Designing a nanobody against an F5/8 type C domain

The target is an F5/8 type C domain-containing protein from Pirellulaceae. Its binding site is made of loops rich in aromatic residues and prolines, with scattered charges.

Target sequence: MRTHALTLAAVILCSTTAMLAADDEAKPLPDNSNGLIKEFPGKLKFTCSSYWPTWGPEKAFDGNPVKSWFTARKDAAAFGTKPWVAVEFPQDVTVRRVTILANREPPWQIGYTILVGRLELLDAKGEVLFHRDDEVGGERMDMEVRPRKPIAGVRTVRFTSHKDEGDQNPYEDVAIGEMMVE

Starting nanobody: QVQLVESGGGLAQAGGSLRLSCAASGRILSDFPFAWFRQPPGKEREFVAAGYWKSSRFYYADSVKGRFTISRDNAKNTVYLQMNSLKPEDTAVYYCAAFERPEDPDRPDLSYWGQGTQVTVSS

Residues are numbered sequentially along each chain, without an antibody numbering scheme. All structures and binding effects here come from evaluating computer-modelled interfaces, not from measurement. Each trial mutates the nanobody and is compared with the template, the best design so far.

Trial 1 introduces p.Asp109Glu in CDR3, which is predicted to strengthen binding. Aspartate rests against target Trp55, while glutamate also reaches target Trp108. The extra methylene probably extends the packing without changing the charge. This variant becomes the template.

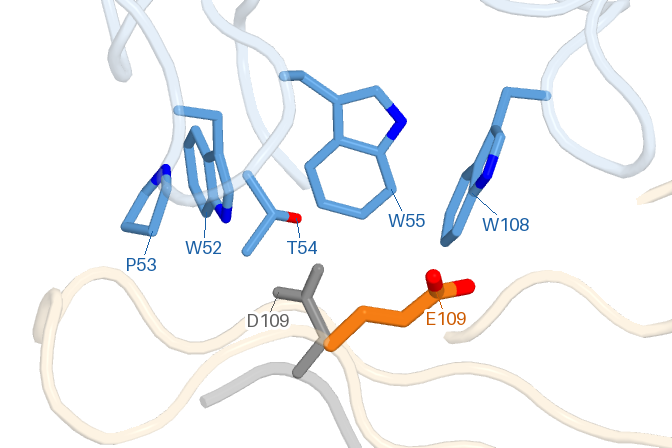
The p.Asp109Glu mutation near target Trp55 and Trp108, with the old side chain gray, the new one orange and target residues blue. Throughout, dashed lines are the polar contacts of just the one model drawn; only those that persist from model to model count as bonds in the text.

In trial 2, p.Glu100Trp/p.Pro108Ser, the modelled interaction gets much weaker, with no reliable placement of the nanobody. The original CDR3 residues only graze target Tyr171 and Thr54, respectively, so their contacts do not explain the loss.

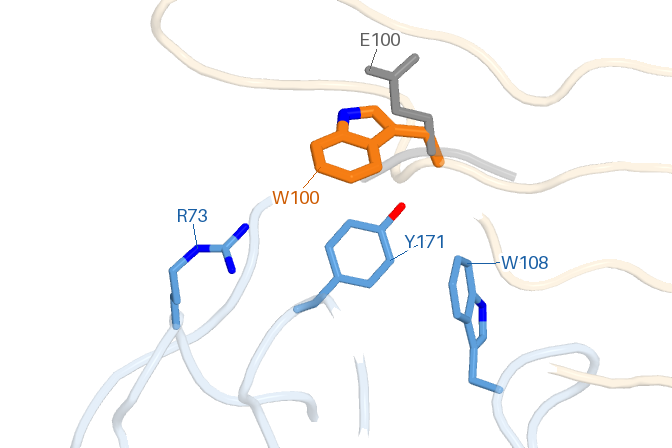
The p.Glu100Trp mutation overlaid on the template's pose, near target Arg73, Trp108 and Tyr171.

Trial 3, p.Pro33Ile/p.Phe34Asp/p.Phe58Asn/p.Phe99Met, is predicted to weaken binding. In CDR1, Ile33 adds target Pro107 and Pro170 to proline's contacts, and in CDR3, Met99 keeps phenylalanine's. However, the nanobody shifts, and its Arg57 loses a salt bridge to target Glu165. Position 34 makes no steady target contact, but replacing its ring with a charge may disturb the nanobody's fold.

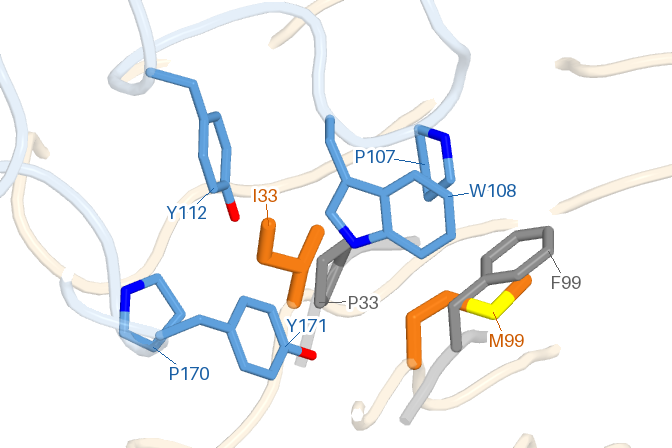
The p.Pro33Ile and p.Phe99Met mutations near target Pro107, Trp108, Pro170 and Tyr171.

Trial 4, p.Pro33Gly/p.Phe58Asn/p.Phe99Met/p.Glu103Pro, is predicted to weaken binding greatly and leaves the pose uncertain. Glycine removes a side chain that lay against target Trp108 and Tyr171, and proline cannot replace Glu103's salt bridge to target Arg73. Either could contribute.

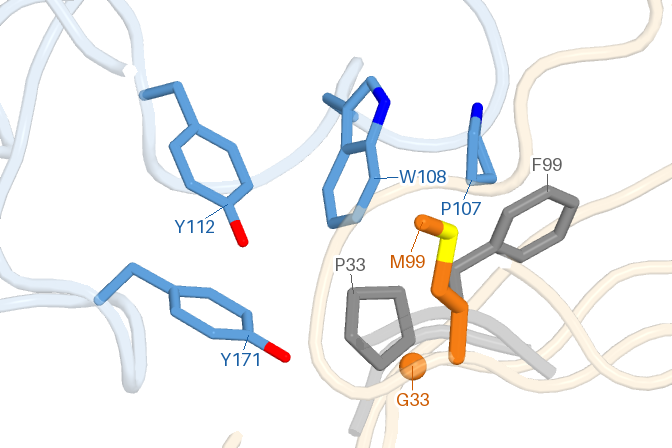
The p.Phe99Met and p.Pro33Gly mutations overlaid on the template's pose, near target Pro107, Trp108 and Tyr171.

With p.Asp31Glu in trial 5, the modelled interaction becomes far weaker, and no dependable pose emerges. The CDR1 aspartate only brushes target Pro170, which leaves the effect of this conservative mutation unexplained.

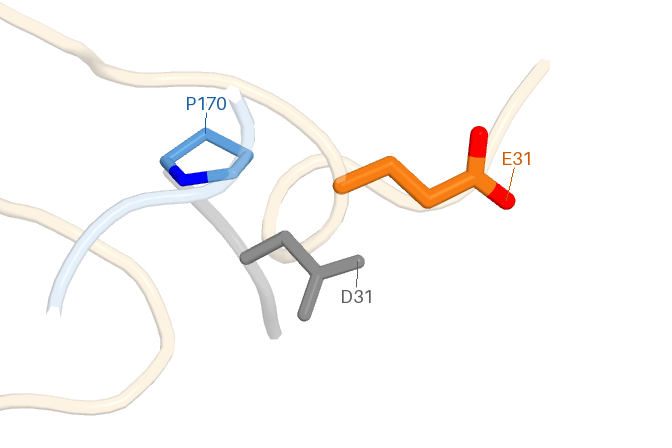
The p.Asp31Glu mutation near target Pro170.

In trial 6, p.Asp31Glu/p.Pro33Val/p.Tyr52Trp/p.Pro108Gly, the modelled interaction gets stronger. Glu31 now lies against target Pro170 and Tyr171, while Val33 trades target Tyr171 for Pro107 and keeps Trp108. In CDR2, tryptophan retains tyrosine's contacts with target Asn169 and Pro170, adds Trp108, Tyr112 and Tyr171, and hydrogen-bonds to the Ile110 backbone. Its broad ring plausibly suits this aromatic surface, though no mutation can take sole credit. Glu31, unfavorable alone, evidently depends on context. All four mutations enter the template.

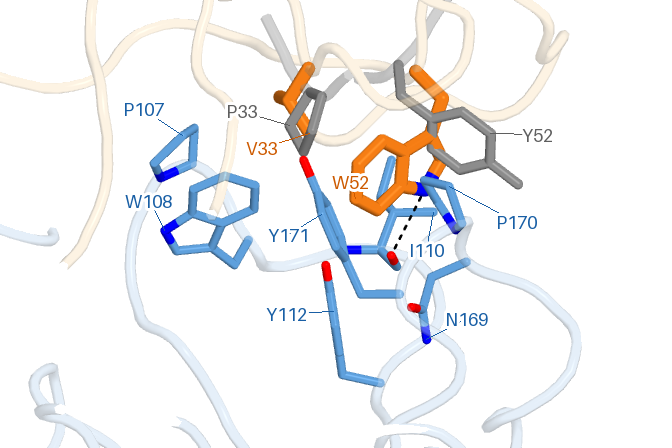
The p.Tyr52Trp and p.Pro33Val mutations near target Pro107, Trp108, Tyr112, Pro170 and Tyr171.

Trial 7, p.Arg57His/p.Arg107Thr, leaves predicted binding about the same. In CDR2, His57 still touches target Ile110 but loses arginine's bonds to Glu165 and Gln168, while nanobody position 107 has no steady contact. As the pose shifts, nanobody Glu31 pairs with target Arg73, perhaps compensating. The template stays.

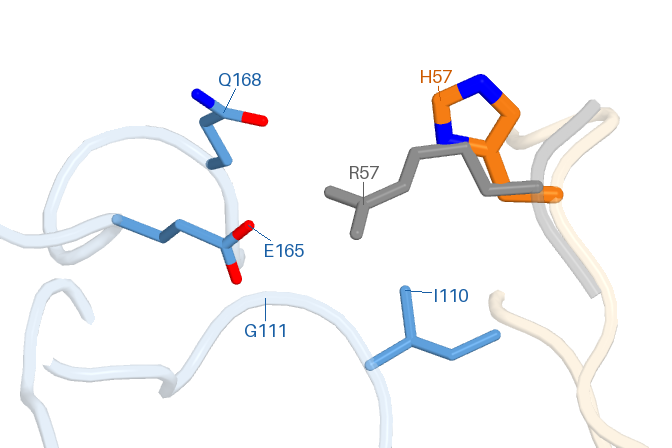
The p.Arg57His mutation near target Ile110, Glu165 and Gln168.

Trial 8, p.Glu103Tyr/p.Asp104Ser, sharply weakens the modelled interaction and yields no trustworthy pose. Both CDR3 acids become neutral. Asp104 has no steady target partner, so losing Glu103's salt bridge to target Arg73 is the likelier cause.

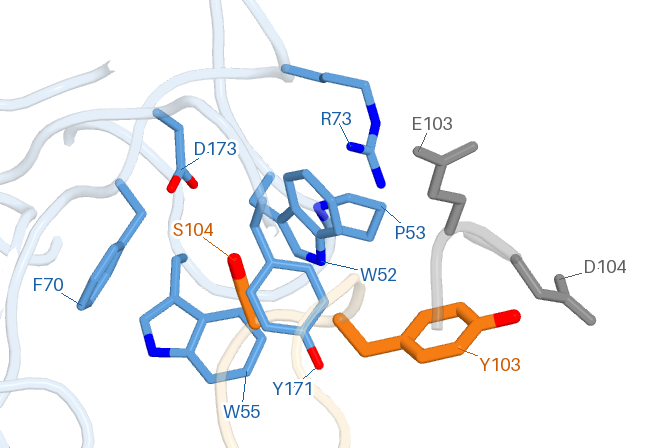
The p.Glu103Tyr and p.Asp104Ser mutations overlaid on the template's pose, near target Trp52 and Arg73.

For trial 9, p.Val33Phe/p.Pro102Lys, the prediction is weaker binding. Phe33 adds target Ile110, Tyr112 and Pro170 to valine's contacts, but the pose moves and nanobody Glu31 loses target Pro170 and Tyr171. Lys102, like proline, scarcely meets target Trp52. The larger ring at 33 may displace useful neighbors.

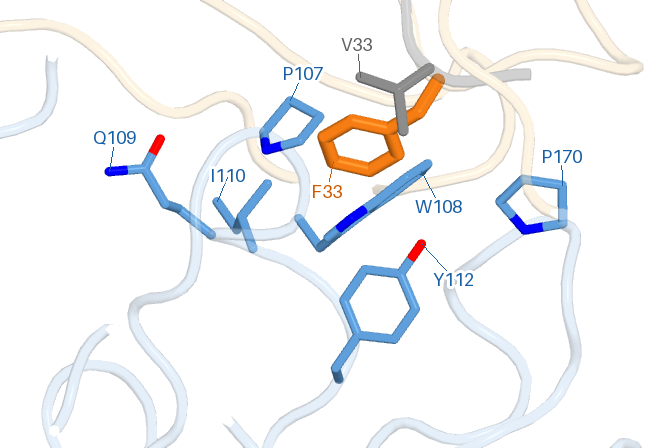
The p.Val33Phe mutation near target Pro107, Trp108 and Tyr112, with the template overlaid on the new pose.

Trial 10, p.Val33Phe/p.Glu109Ile, is predicted to weaken binding severely. The pose shifts, and nanobody Glu31 loses the same contacts again. Ile109 still touches target Trp55 but gives up glutamate's packing and hydrogen bond with target Trp108, which may compound the effect of the bulky Phe33.

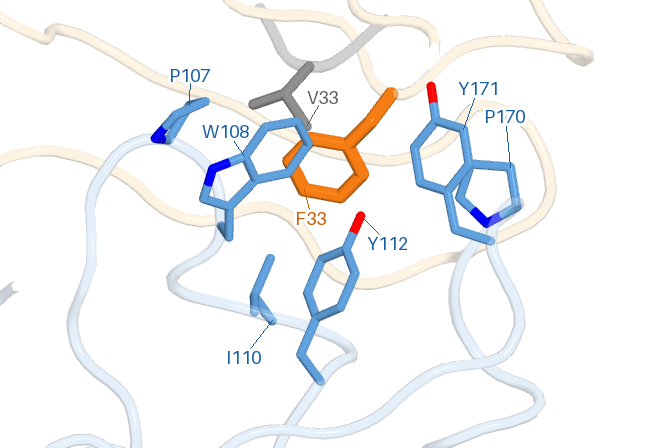
The p.Val33Phe mutation near target Trp108, Tyr112 and Pro170.

The modelled interaction weakens in trial 11, p.Ser30Lys/p.Val33Leu/p.Glu100Phe/p.Arg101Tyr. The first three mutations change few contacts. In CDR3, Arg101 lies among target Trp52, Trp55, Trp108 and Tyr171 and forms a salt bridge with Asp173. Tyrosine gains a hydrogen bond to the target Pro53 backbone but loses Trp108 and the salt bridge, suggesting that this pocket prefers a positive charge.

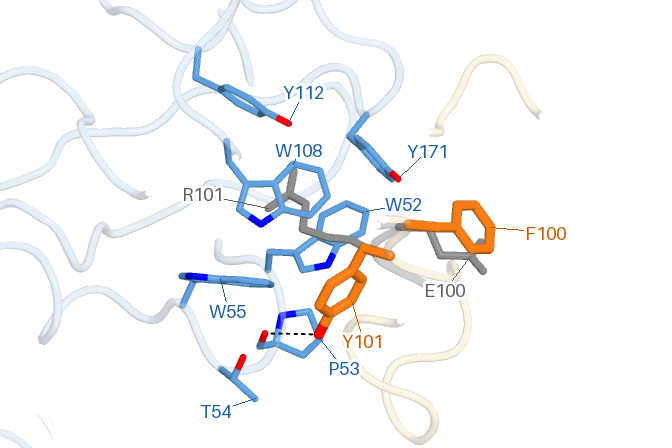
The p.Arg101Tyr and p.Glu100Phe mutations near target Trp52, Trp55, Trp108 and Tyr171.

In trial 12, p.Phe99Trp is predicted to weaken binding substantially. Phenylalanine covers target Pro107 and Trp108, whereas tryptophan keeps only Pro107. The pose shifts and nanobody Trp52 also loses target Trp108, so the larger ring probably fits poorly.

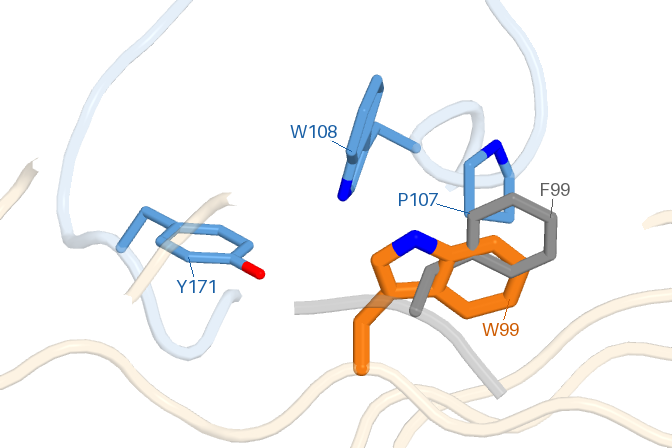
The p.Phe99Trp mutation near target Pro107, Trp108 and Tyr171.

Trial 13, p.Tyr59Asn/p.Pro105Val, makes little predicted difference and is not retained. In CDR2, Asn59 preserves tyrosine's contacts with target Gln109 and Ile110, while in CDR3, Val105 has less contact than proline with target Pro53. Neither original ring appears essential.

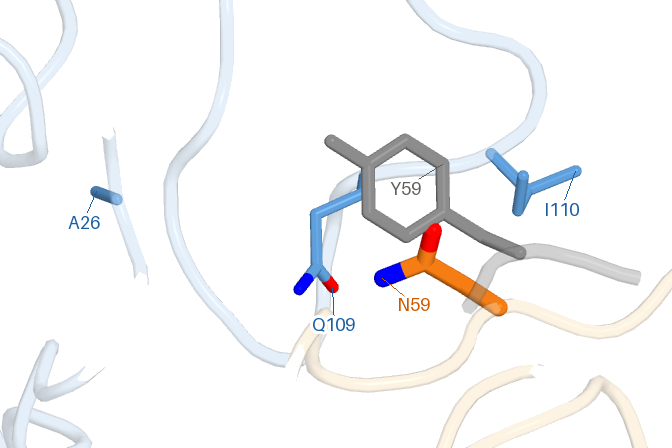
The p.Tyr59Asn mutation near target Gln109 and Ile110.

With p.Phe58Tyr in trial 14, the modelled interaction is essentially unchanged, so the template stands. Either CDR2 ring only skims target Ile110. The pose shifts and loses the neighboring contacts named in trials 9 and 12 for nanobody Glu31 and Trp52, so those losses alone cannot explain the earlier outcomes.

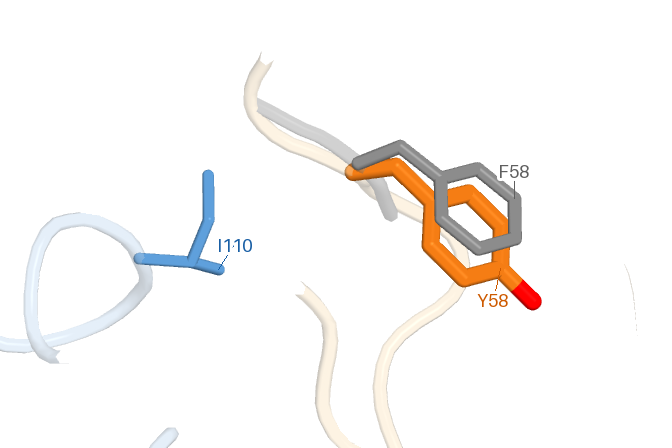
The p.Phe58Tyr mutation near target Ile110.

Trial 15, p.Phe99Gly, also leaves predicted binding about level and is set aside. Glycine gives up the packing against target Pro107 and Trp108, but the nanobody resettles, bringing its Ala50 and Leu110 against target Pro107. Position 99 seems to tolerate a gap better than extra bulk.

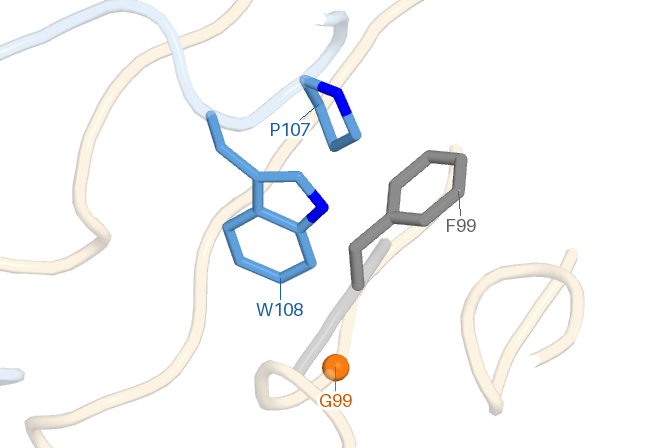
The p.Phe99Gly mutation near target Pro107 and Trp108.

Trial 16, p.Arg101Lys/p.Pro105Ser, is predicted to strengthen binding. Lysine keeps the salt bridge to target Asp173 and the surrounding aromatic contacts, adding packing against Phe70 and Tyr112 and a backbone hydrogen bond to target Trp52. Ser105 only grazes target Pro53. A flexible cation plausibly suits a pocket of aromatic rings beside an acid, although lysine is not tested alone. Both mutations join the template.

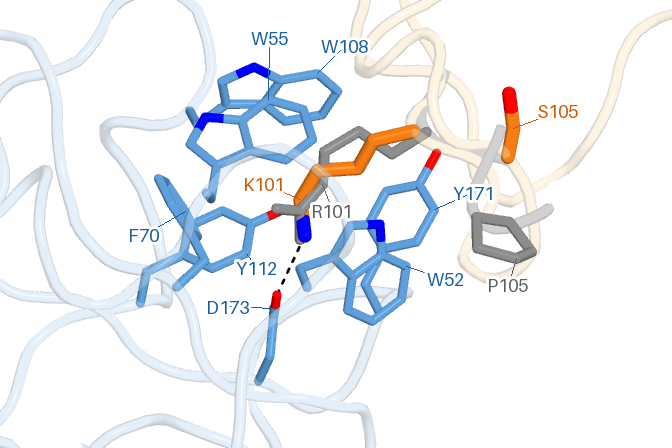
The p.Arg101Lys and p.Pro105Ser mutations near target Trp52, Trp55, Phe70, Tyr112 and Asp173.

In trial 17, p.Glu100Val/p.Pro102Asp, the modelled interaction holds steady. Val100 settles more closely against target Tyr171 than glutamate does. Asp102 loses proline's backbone hydrogen bond to target Trp52, while nanobody Gly108 gains one. These exchanges may cancel, and the template is kept.

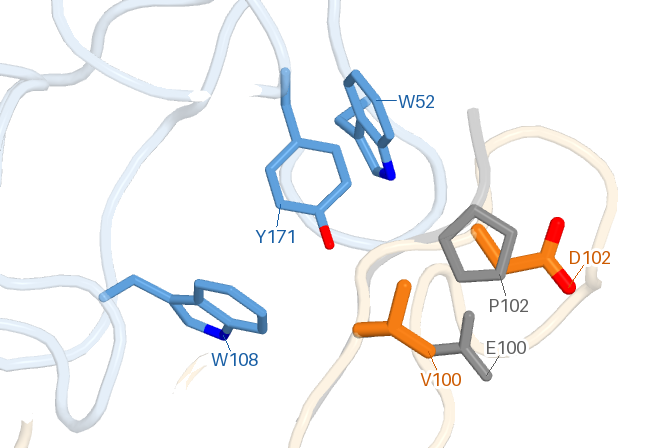
The p.Glu100Val and p.Pro102Asp mutations near target Trp52 and Tyr171, with the template overlaid on the new pose.

Trial 18, p.Val33Gly/p.Glu103Pro, is predicted to weaken binding drastically, with no credible pose. As in trial 4, these replacements remove both the side chain against target Trp108 and the acid paired with target Arg73, so their effects remain inseparable.

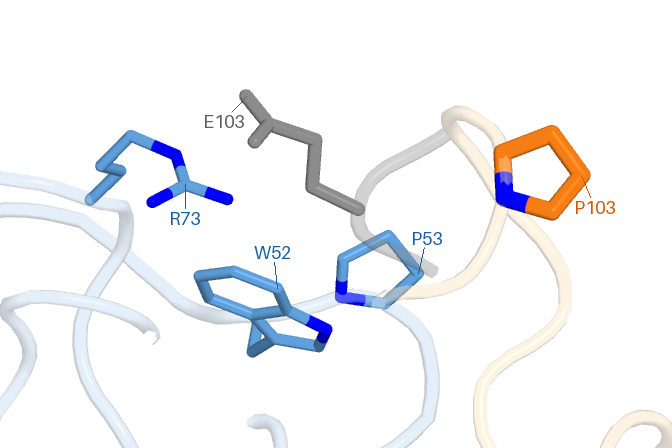
The p.Glu103Pro mutation overlaid on the template's pose, near target Trp52, Pro53 and Arg73.

The best design is the template from trial 16, carrying p.Asp31Glu/p.Pro33Val/p.Tyr52Trp/p.Arg101Lys/p.Pro105Ser/p.Pro108Gly/p.Asp109Glu. It is predicted to bind far more strongly than the starting nanobody, with a confidently modelled interface.

Final sequence: QVQLVESGGGLAQAGGSLRLSCAASGRILSEFVFAWFRQPPGKEREFVAAGWWKSSRFYYADSVKGRFTISRDNAKNTVYLQMNSLKPEDTAVYYCAAFEKPEDSDRGELSYWGQGTQVTVSS

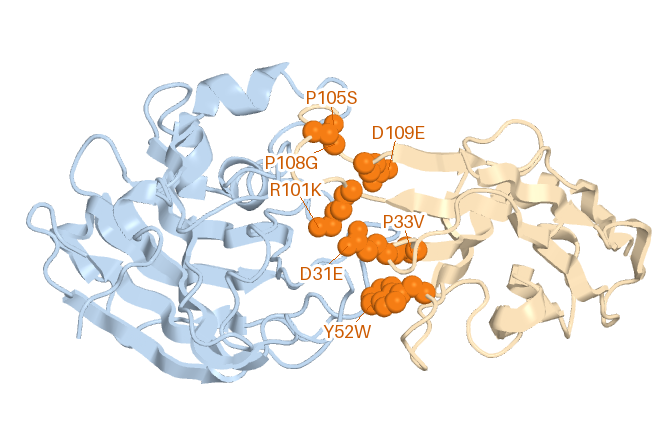
The final complex, with the target pale blue, the nanobody pale orange and side chains that differ from the start as orange spheres.

Against this target, the predictions favor a positive side chain at nanobody position 101, best lysine among those tried, reaching through the target's aromatic pocket to Asp173. They favor glutamate at 103 to pair with target Arg73, and glutamate at 109 beside target Trp55 and Trp108. Compact Val33 and broad Trp52, selected together with Glu31 and Gly108, cover the target loops around Pro107 and Pro170, supported by the nanobody's framework Phe47.

Nanobody positions 57, 58, 59 and 105 look more tolerant. The predictions argue against tryptophan at 99 and against Glu31 without its companion mutations. From combined mutations, they also suggest avoiding glycine or phenylalanine at 33 and any loss of charge at 101, 103 or 109.